Interviewer: How does a small helical binder grip a site that mixes greasy side chains with charges and exposed loop backbone? The target is a CoA pyrophosphatase from a Nitrososphaeraceae archaeon.

Its sequence is: MLNRSKILSRLTPSLNAITENISDPVPFRLAAVLVIIHYNDETPYIFLTKRSSKITAHANEVSLPGGSFDKVDRSLADTAIRETKEEIGLHFQRSDLIGHLDVVRTLTSNFIIYPFVTLQDRTLVPHILNDEVQDIMDAPLIETLQTIDKDYSHSSFEDAYKFTYRREVIWGATARILKQLYDLLCINHE

The starting 89-residue minibinder is: MEELVRFLKEHPEAYEVFLEGIQSPLFKLLGKAQMAIEAIMASGAGLSEEEKAEYKALSKLNQFRAELYFEVEQAHQAAMRMLAAERRQ

This is the structural model for those sequences.
Amino acid sequence: MLNRSKILSRLTPSLNAITENISDPVPFRLAAVLVIIHYNDETPYIFLTKRSSKITAHANEVSLPGGSFDKVDRSLADTAIRETKEEIGLHFQRSDLIGHLDVVRTLTSNFIIYPFVTLQDRTLVPHILNDEVQDIMDAPLIETLQTIDKDYSHSSFEDAYKFTYRREVIWGATARILKQLYDLLCINHE
Amino acid sequence: MEELVRFLKEHPEAYEVFLEGIQSPLFKLLGKAQMAIEAIMASGAGLSEEEKAEYKALSKLNQFRAELYFEVEQAHQAAMRMLAAERRQ
Repeated sequence: MLNRSKILSRLTPSLNAITENISDPVPFRLAAVLVIIHYNDETPYIFLTKRSSKITAHANEVSLPGGSFDKVDRSLADTAIRETKEEIGLHFQRSDLIGHLDVVRTLTSNFIIYPFVTLQDRTLVPHILNDEVQDIMDAPLIETLQTIDKDYSHSSFEDAYKFTYRREVIWGATARILKQLYDLLCINHE
Repeated sequence: MEELVRFLKEHPEAYEVFLEGIQSPLFKLLGKAQMAIEAIMASGAGLSEEEKAEYKALSKLNQFRAELYFEVEQAHQAAMRMLAAERRQ
């Protein structure tokens, strides 16, 4: 079983430092998401969101809390924090972030996504706060990562992967982020 | 990609120069031009033939720039991790 200290020790060598950001990314579609790992009874969980059926892009997809860079943001870390507060009501500061995973991009909307990470040592209670989010899922992290499989349905990228939680299939950019967590947390590192 | 990782590892200052270049006023102007045409399309107005040709060229240019940004970011992230690992040893 991976306790908080072991998760931190496996993540830290591979997380990127939160550094200076592009101040005005108008020619790029930049986004940030927040990988919120929190503990319930010493078991690590991750928050996922189900996107609303009423939006035009990515409807009903499972994603991490987050969204596109906005001109009010001073950095992509601020994007992740702002969007998480707006979508699920959880409040973080930049000091709560321990770094970010490698960037991924979406296939259809052509966003470049920065996945910031926070590791919280207690249970958090989120709430749906806008109409872009239909549901919040609190998934057991390791069990969800161990559902890894190849994604033959959306295989326009080489090495496409999917994950499953309950009846939801997690694919696309979110799956590429979870693949990084799988490699860091689930593969044996001697 | 491995050659770019090695280059950025050997020349870590190059990344900051790259970031300055992709934020230049020229590239910001090109992005704003593309967004203006996209706003016309969203309004339901038809594009003139000149606007169609301009949109095609701008879209291709901005797609190349986005791809370049993604490749360099991935390579920079890998290079920085390698340097950090070497310093621990």

Designer: It has to cover nonpolar surface without leaving polar groups buried and unpartnered. The target offers a loop around Pro27 and Phe28, and strands bearing Val103, Arg105, Ile112 and Tyr114. All structures and outcomes here are computed, with no binder made or measured.

Interviewer: What happens with Gly31→His/Gln63→Asp in the binder?

Designer: Gly31 grazes the target's Val26 and Pro27, and Gln63 hydrogen-bonds to its Asn110. The mutant is strongly disfavored by the calculation. No reliable binding arrangement emerges, so neither edit can be singled out, and the starting design stays.

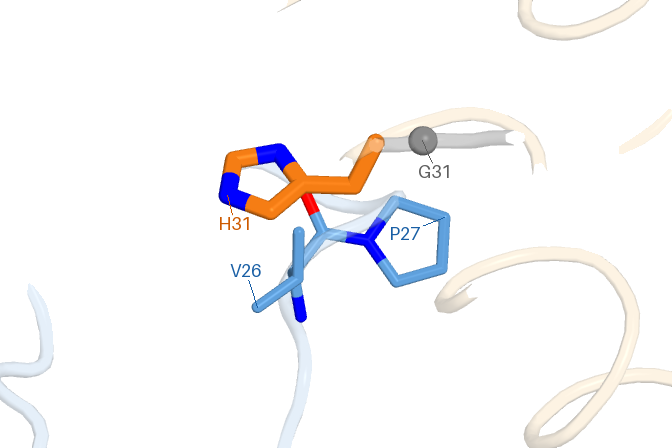
Gly31→His overlaid on the earlier pose near Val26 and Pro27, with the old side chain gray, the new one orange and target residues blue. Throughout, dashed lines are the polar contacts of just the one model drawn; the text counts only contacts that most of the models share.

Interviewer: And Ile40→Lys/Gln77→Gly?

Designer: Ile40 has no lasting target contact, while Gln77 rests against the target's Asn16 and hydrogen-bonds to its Val103 backbone. This mutant outperforms in silico, and both edits carry forward. Lys40 stays off the interface, Gly77 only brushes Asn16, and the binder's Gln74 takes over the Val103 bond. Removing a side chain may let that helix settle differently, though neither edit is isolated.

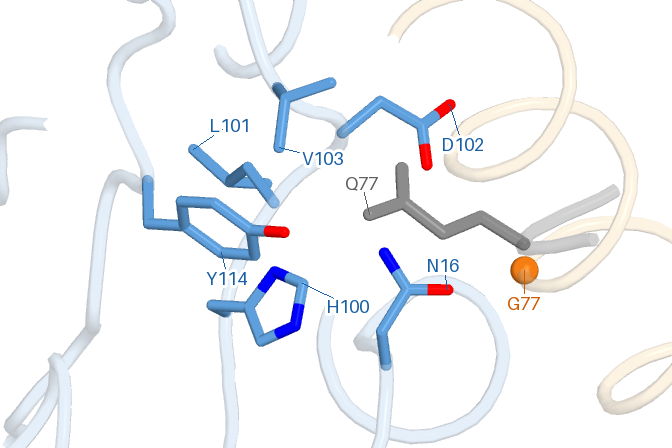
Gln77→Gly, with the target's Asn16, Asp102, Val103 and Tyr114.

Interviewer: What about Gln23→Arg/Gly31→His?

Designer: In the best design so far, Gln23 skims target residues Asn21 to Ser23, and Gly31 skims Val26 and Pro27. The pair is predicted to be beneficial and is kept. Arg23 forms a salt bridge and a backbone hydrogen bond with the target's Asp24. His31 lies against Pro27 and Phe28 and bonds to the Pro27 backbone, so both plausibly secure the loop. With His31 tolerated here, Asp63 becomes the likelier cause of the earlier setback.

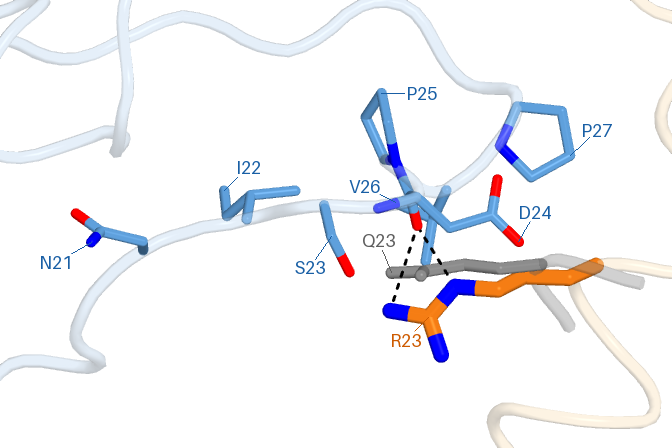
Gln23→Arg beside the target loop from Asn21 to Pro27, including Asp24.

Interviewer: What does Ala78→Lys do?

Designer: Ala78 makes no consistent contact with the target. The mutant comes out ahead in the prediction and becomes the best design so far. Lys78 only lightly touches the target's Asn16 and Asp102, so contacts explain little, though a positive charge near that aspartate may help.

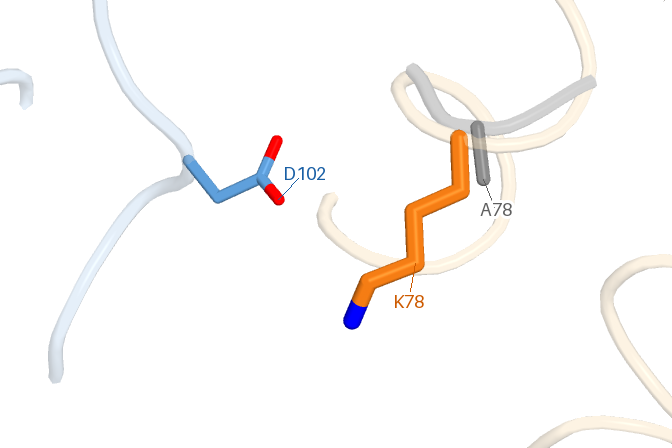
Ala78→Lys near the target's Asp102.

Interviewer: How does Arg23→Asn/Ala66→Met fare?

Designer: Arg23 holds the target's Asp24, and Ala66 just reaches its Phe28, Arg105 and Ile112. This one underperforms in silico and is dropped. Met66 settles against Phe28 and Ile112, but Asn23 lets go of the target, and the binder's Lys28 also loses its salt bridge to Asp24. The looser hold on the loop may outweigh the added packing.

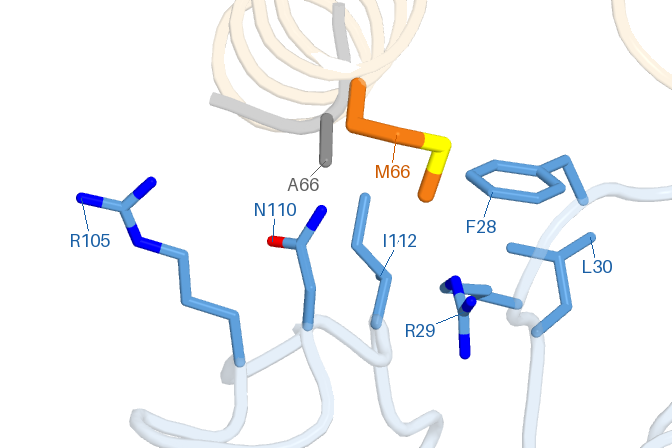
Ala66→Met among the target's Phe28, Arg105, Asn110 and Ile112.

Interviewer: Suppose the edit is Arg65→Phe.

Designer: Arg65 lies against the target's Phe28 and hydrogen-bonds to its Pro27 backbone. The mutant is predicted to bind much more weakly, so arginine stays. Phe65 touches Pro27 but cannot donate that bond. The binder's Asn62 picks it up, yet Arg23 loses its bonds to Asp24 and Phe27 leaves Phe28. Arginine's long stem and polar tip apparently help position the whole loop.

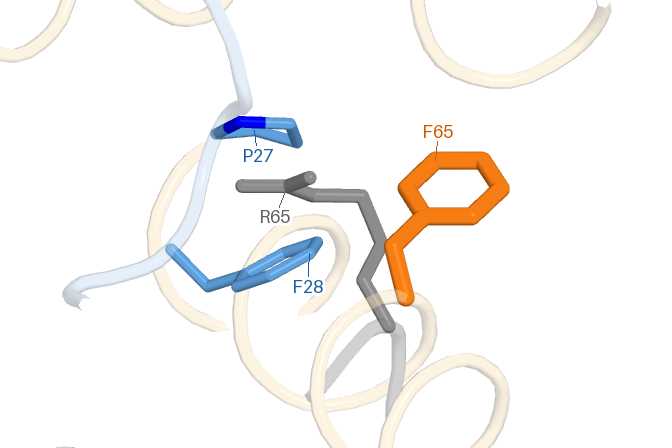
Arg65→Phe beside the target's Pro27 and Phe28.

Interviewer: And Phe27→Thr/Met35→Gln?

Designer: The binder's Phe27 meets the target's Phe28, and Met35 leans on its Arg29. The calculation disfavors the pair, and neither is retained. Thr27 merely grazes Pro27, Gln35 loses contact, and Arg65 gives up its backbone bond. These more polar side chains probably cover the loop less well.

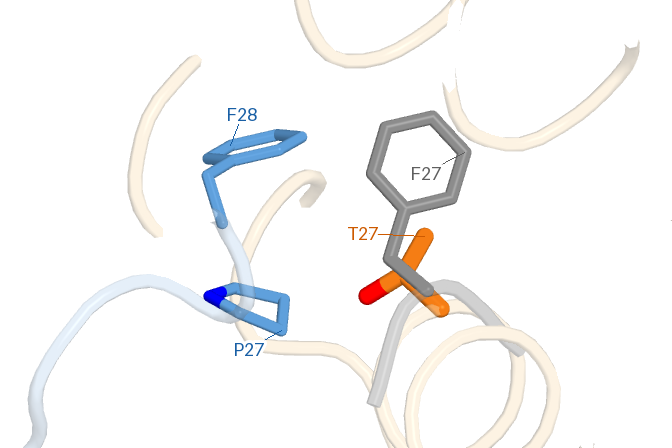
Phe27→Thr near the target's Pro27 and Phe28.

Interviewer: What comes of Lys28→Val/Gln74→Leu?

Designer: Lys28 pairs with the target's Asp24 and rests on Pro27, while Gln74 bonds to the Val103 backbone. The mutant is predicted to bind more tightly and is now the best design so far. Val28 keeps the Pro27 contact, and Leu74 sits against Asp102. Both polar links disappear, as does Arg23's salt bridge. Exposed polar pairs compete with water, so nonpolar cover may be worth more here.

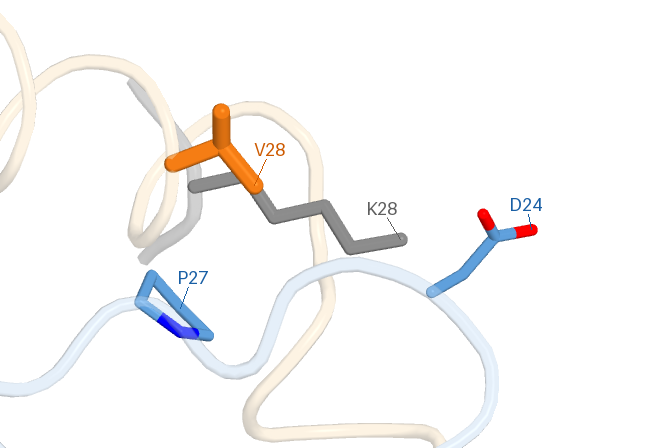
Lys28→Val with the target's Asp24 and Pro27.

Interviewer: What about Phe27→Tyr/Arg65→Asn?

Designer: Both original residues touch the target's Phe28, and Arg65 also bonds to the Pro27 backbone. The combination comes out behind in the prediction and is set aside. Tyr27 only brushes Pro27, while Asn65 retains Phe28 but not the bond, perhaps being too short. Farther away, Lys78 loses a salt bridge to Asp102 that it makes in the best design so far.

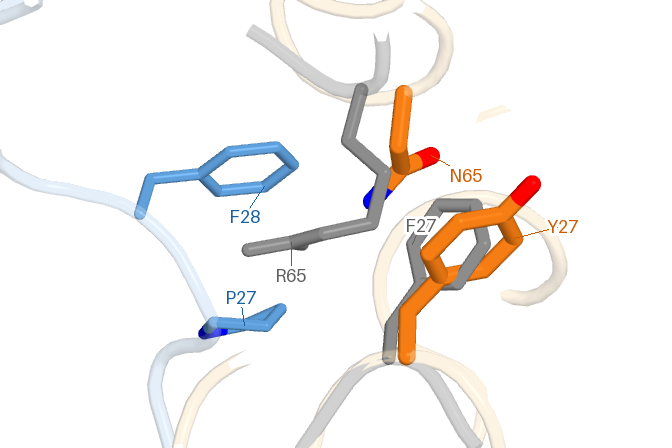
Arg65→Asn and Phe27→Tyr around the target's Pro27 and Phe28.

Interviewer: How about Arg23→Ser/Val28→Leu?

Designer: Arg23 now just skims the target loop from Ser23 to Pro27, and Val28 rests on Pro27. These edits are predicted to be deleterious and are not kept. The binder's Ser23 hardly reaches Pro27, while Leu28 touches both Pro25 and Pro27. However, Phe27 loses Phe28, Ala66 loses Asn110, and Lys78 loses its salt bridge, suggesting that the binder shifts.

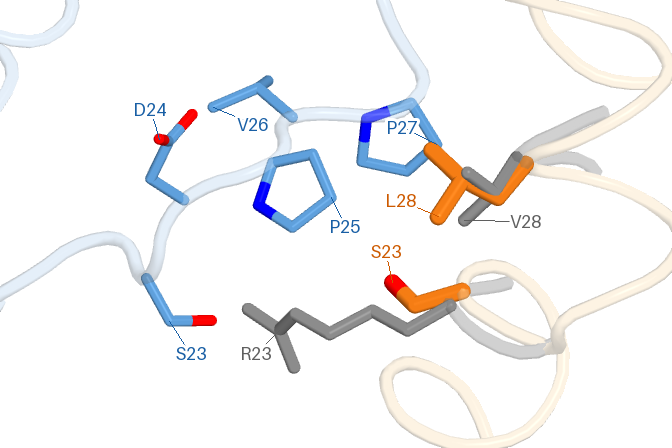
Val28→Leu and Arg23→Ser along the target loop from Ser23 to Pro27.

Interviewer: What is the result for Arg23→Ala/Phe70→Met?

Designer: Arg23 lightly touches the loop, whereas Phe70 covers the target's Val103, Val104, Arg105 and Ile112. The mutant underperforms badly in silico and is discarded. It has no dependable pose to inspect. A flexible methionine may replace that broad, rigid ring poorly, but losing Arg23 could contribute too.

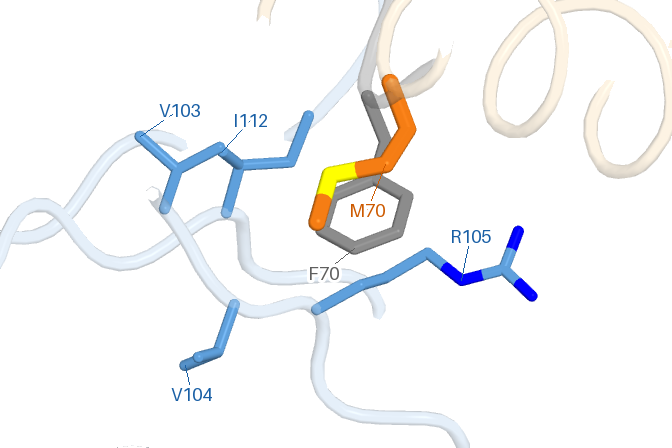
Phe70→Met with the target's Val103, Val104, Arg105 and Ile112.

Interviewer: And Arg65→Leu/Leu74→Gln?

Designer: Arg65 engages the target's Pro27 and Phe28, and Leu74 lies against its Asp102. Predicted binding is weaker, so both stay as they are. Gln74 recovers the Val103 backbone bond, but Leu65 makes no lasting contact, and the binder's Phe27 and Val28 lose their packing on the loop. Again, a purely nonpolar residue seems a poor substitute for Arg65.

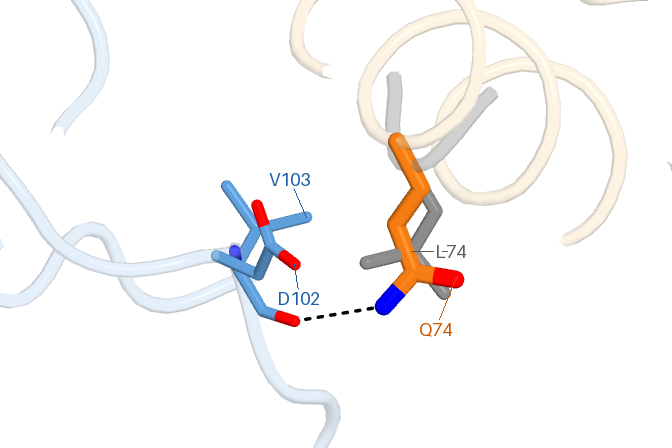
Leu74→Gln beside the target's Asp102 and Val103.

Interviewer: What does Phe70→Tyr/Lys78→Arg do?

Designer: Phe70 covers the strand patch, and Lys78 pairs with the target's Asp102. The change is predicted to be neutral, leaving the best design so far in place. Tyr70 keeps Val103, Val104 and Arg105 but loses Ile112, while Arg78 only grazes Asn16. Keeping an aromatic ring may preserve enough of the fit, and the salt bridge at 78 looks dispensable in this combination.

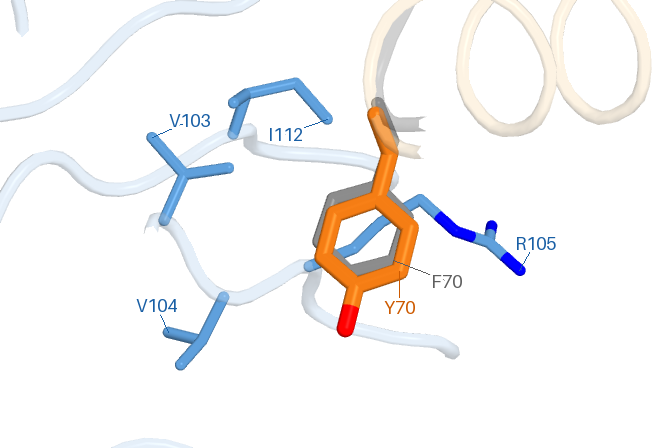
Phe70→Tyr against the target's Val103, Val104, Arg105 and Ile112.

Interviewer: How does Arg65→Gln/Glu67→Ile turn out?

Designer: Arg65 holds the loop, while Glu67 packs against the target's Arg105 and forms a salt bridge with it. The mutant is disfavored by the calculation and dropped. Gln65 loses contact, and Ile67 still touches Arg105 but has no charge to pair with it. Either loss could matter, and Asn62 bonding to the Pro27 backbone apparently does not compensate.

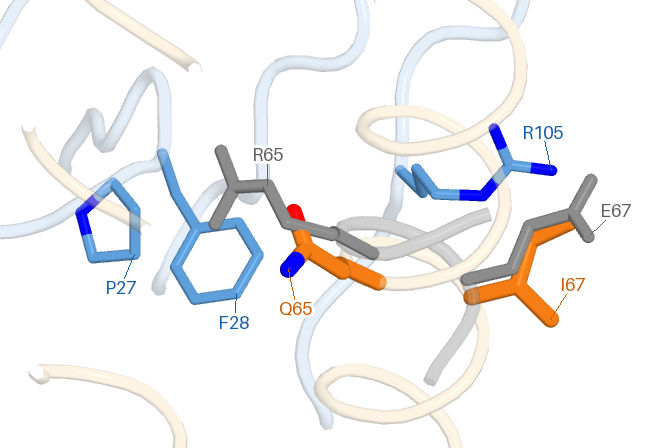
Arg65→Gln and Glu67→Ile with the target's Pro27, Phe28 and Arg105.

Interviewer: What about Arg23→Glu/Leu74→Ser?

Designer: Arg23 skims the loop containing the target's Asp24, and Leu74 rests on its Asp102. This pair falls far behind in the prediction and is rejected. No trustworthy complex emerges. Glu23 might repel Asp24, and serine would give up leucine's packing, but those effects cannot be separated.

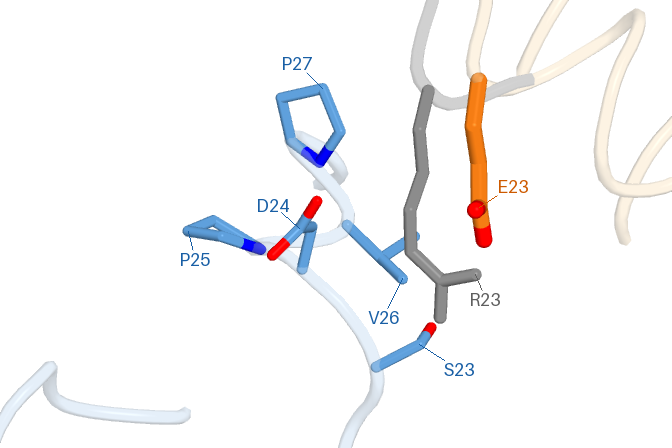
Arg23→Glu near the target loop from Ser23 to Pro27, including Asp24.

Interviewer: And Ala66→Met/Lys78→Asn?

Designer: Ala66 sits against the target's Asn110, and Lys78 pairs with its Asp102. The edits are predicted to be strongly deleterious and are left out. Met66 reaches Phe28, Arg29, Phe111 and Ile112, but the binder's Phe27 loses Phe28, and Asn78 touches nothing consistently. Methionine may crowd the interface despite its added contacts, though losing the charge at 78 could also cost something.

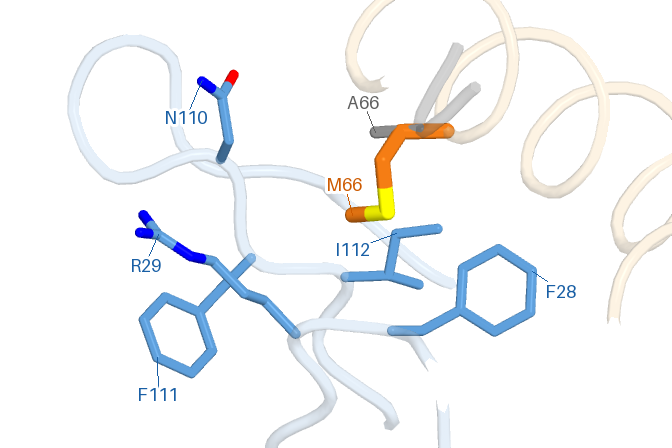
Ala66→Met among the target's Phe28, Arg29, Asn110, Phe111 and Ile112.

Interviewer: Which design is best overall?

Designer: The one carrying Gln23→Arg/Lys28→Val/Gly31→His/Ile40→Lys/Gln74→Leu/Gln77→Gly/Ala78→Lys. It far outperforms the start in silico, with a confidently predicted interface.

Its sequence is: MEELVRFLKEHPEAYEVFLEGIRSPLFVLLHKAQMAIEAKMASGAGLSEEEKAEYKALSKLNQFRAELYFEVELAHGKAMRMLAAERRQ

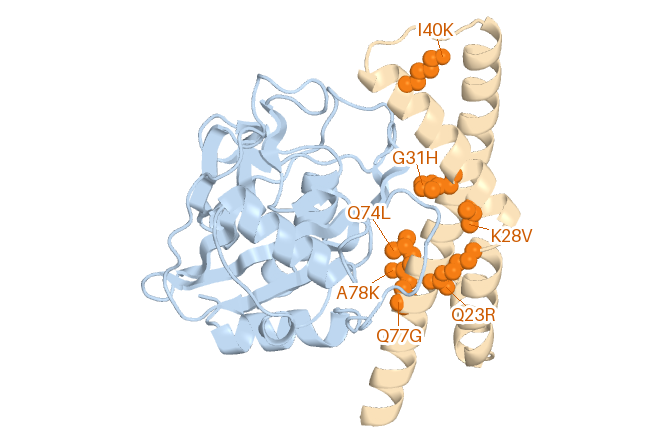
The final complex, with the target pale blue, the binder pale orange and side chains that differ from the start as orange spheres.

Interviewer: So what does this target want from a binder?

Designer: The predictions favor enclosing its Pro27 and Phe28 with the binder's Ile22, Phe27 and Val28, plus His31 and Arg65, which both pack and hydrogen-bond to the backbone. Over the strands they favor an aromatic ring at binder position 70, with Leu74 nearby. Tyr69 spans loop and strand and, like Glu73, bonds to the target's Tyr114, though neither was varied.

Around that core, the favored design matches charges: binder Glu38 to target Arg29, Glu67 to Arg105, and Lys78 and Arg81 to Asp102. It also keeps Arg23 near the acidic loop and small residues at 66 and 77.

The clearest thing to avoid is replacing Arg65, since every mutant that does so fares worse in the prediction. The evidence against losing Arg23 or Phe27, or introducing Asp63, Met66 or Met70, comes only from paired edits. Extra contacts at one position are not enough when the hold on the Phe28 loop loosens.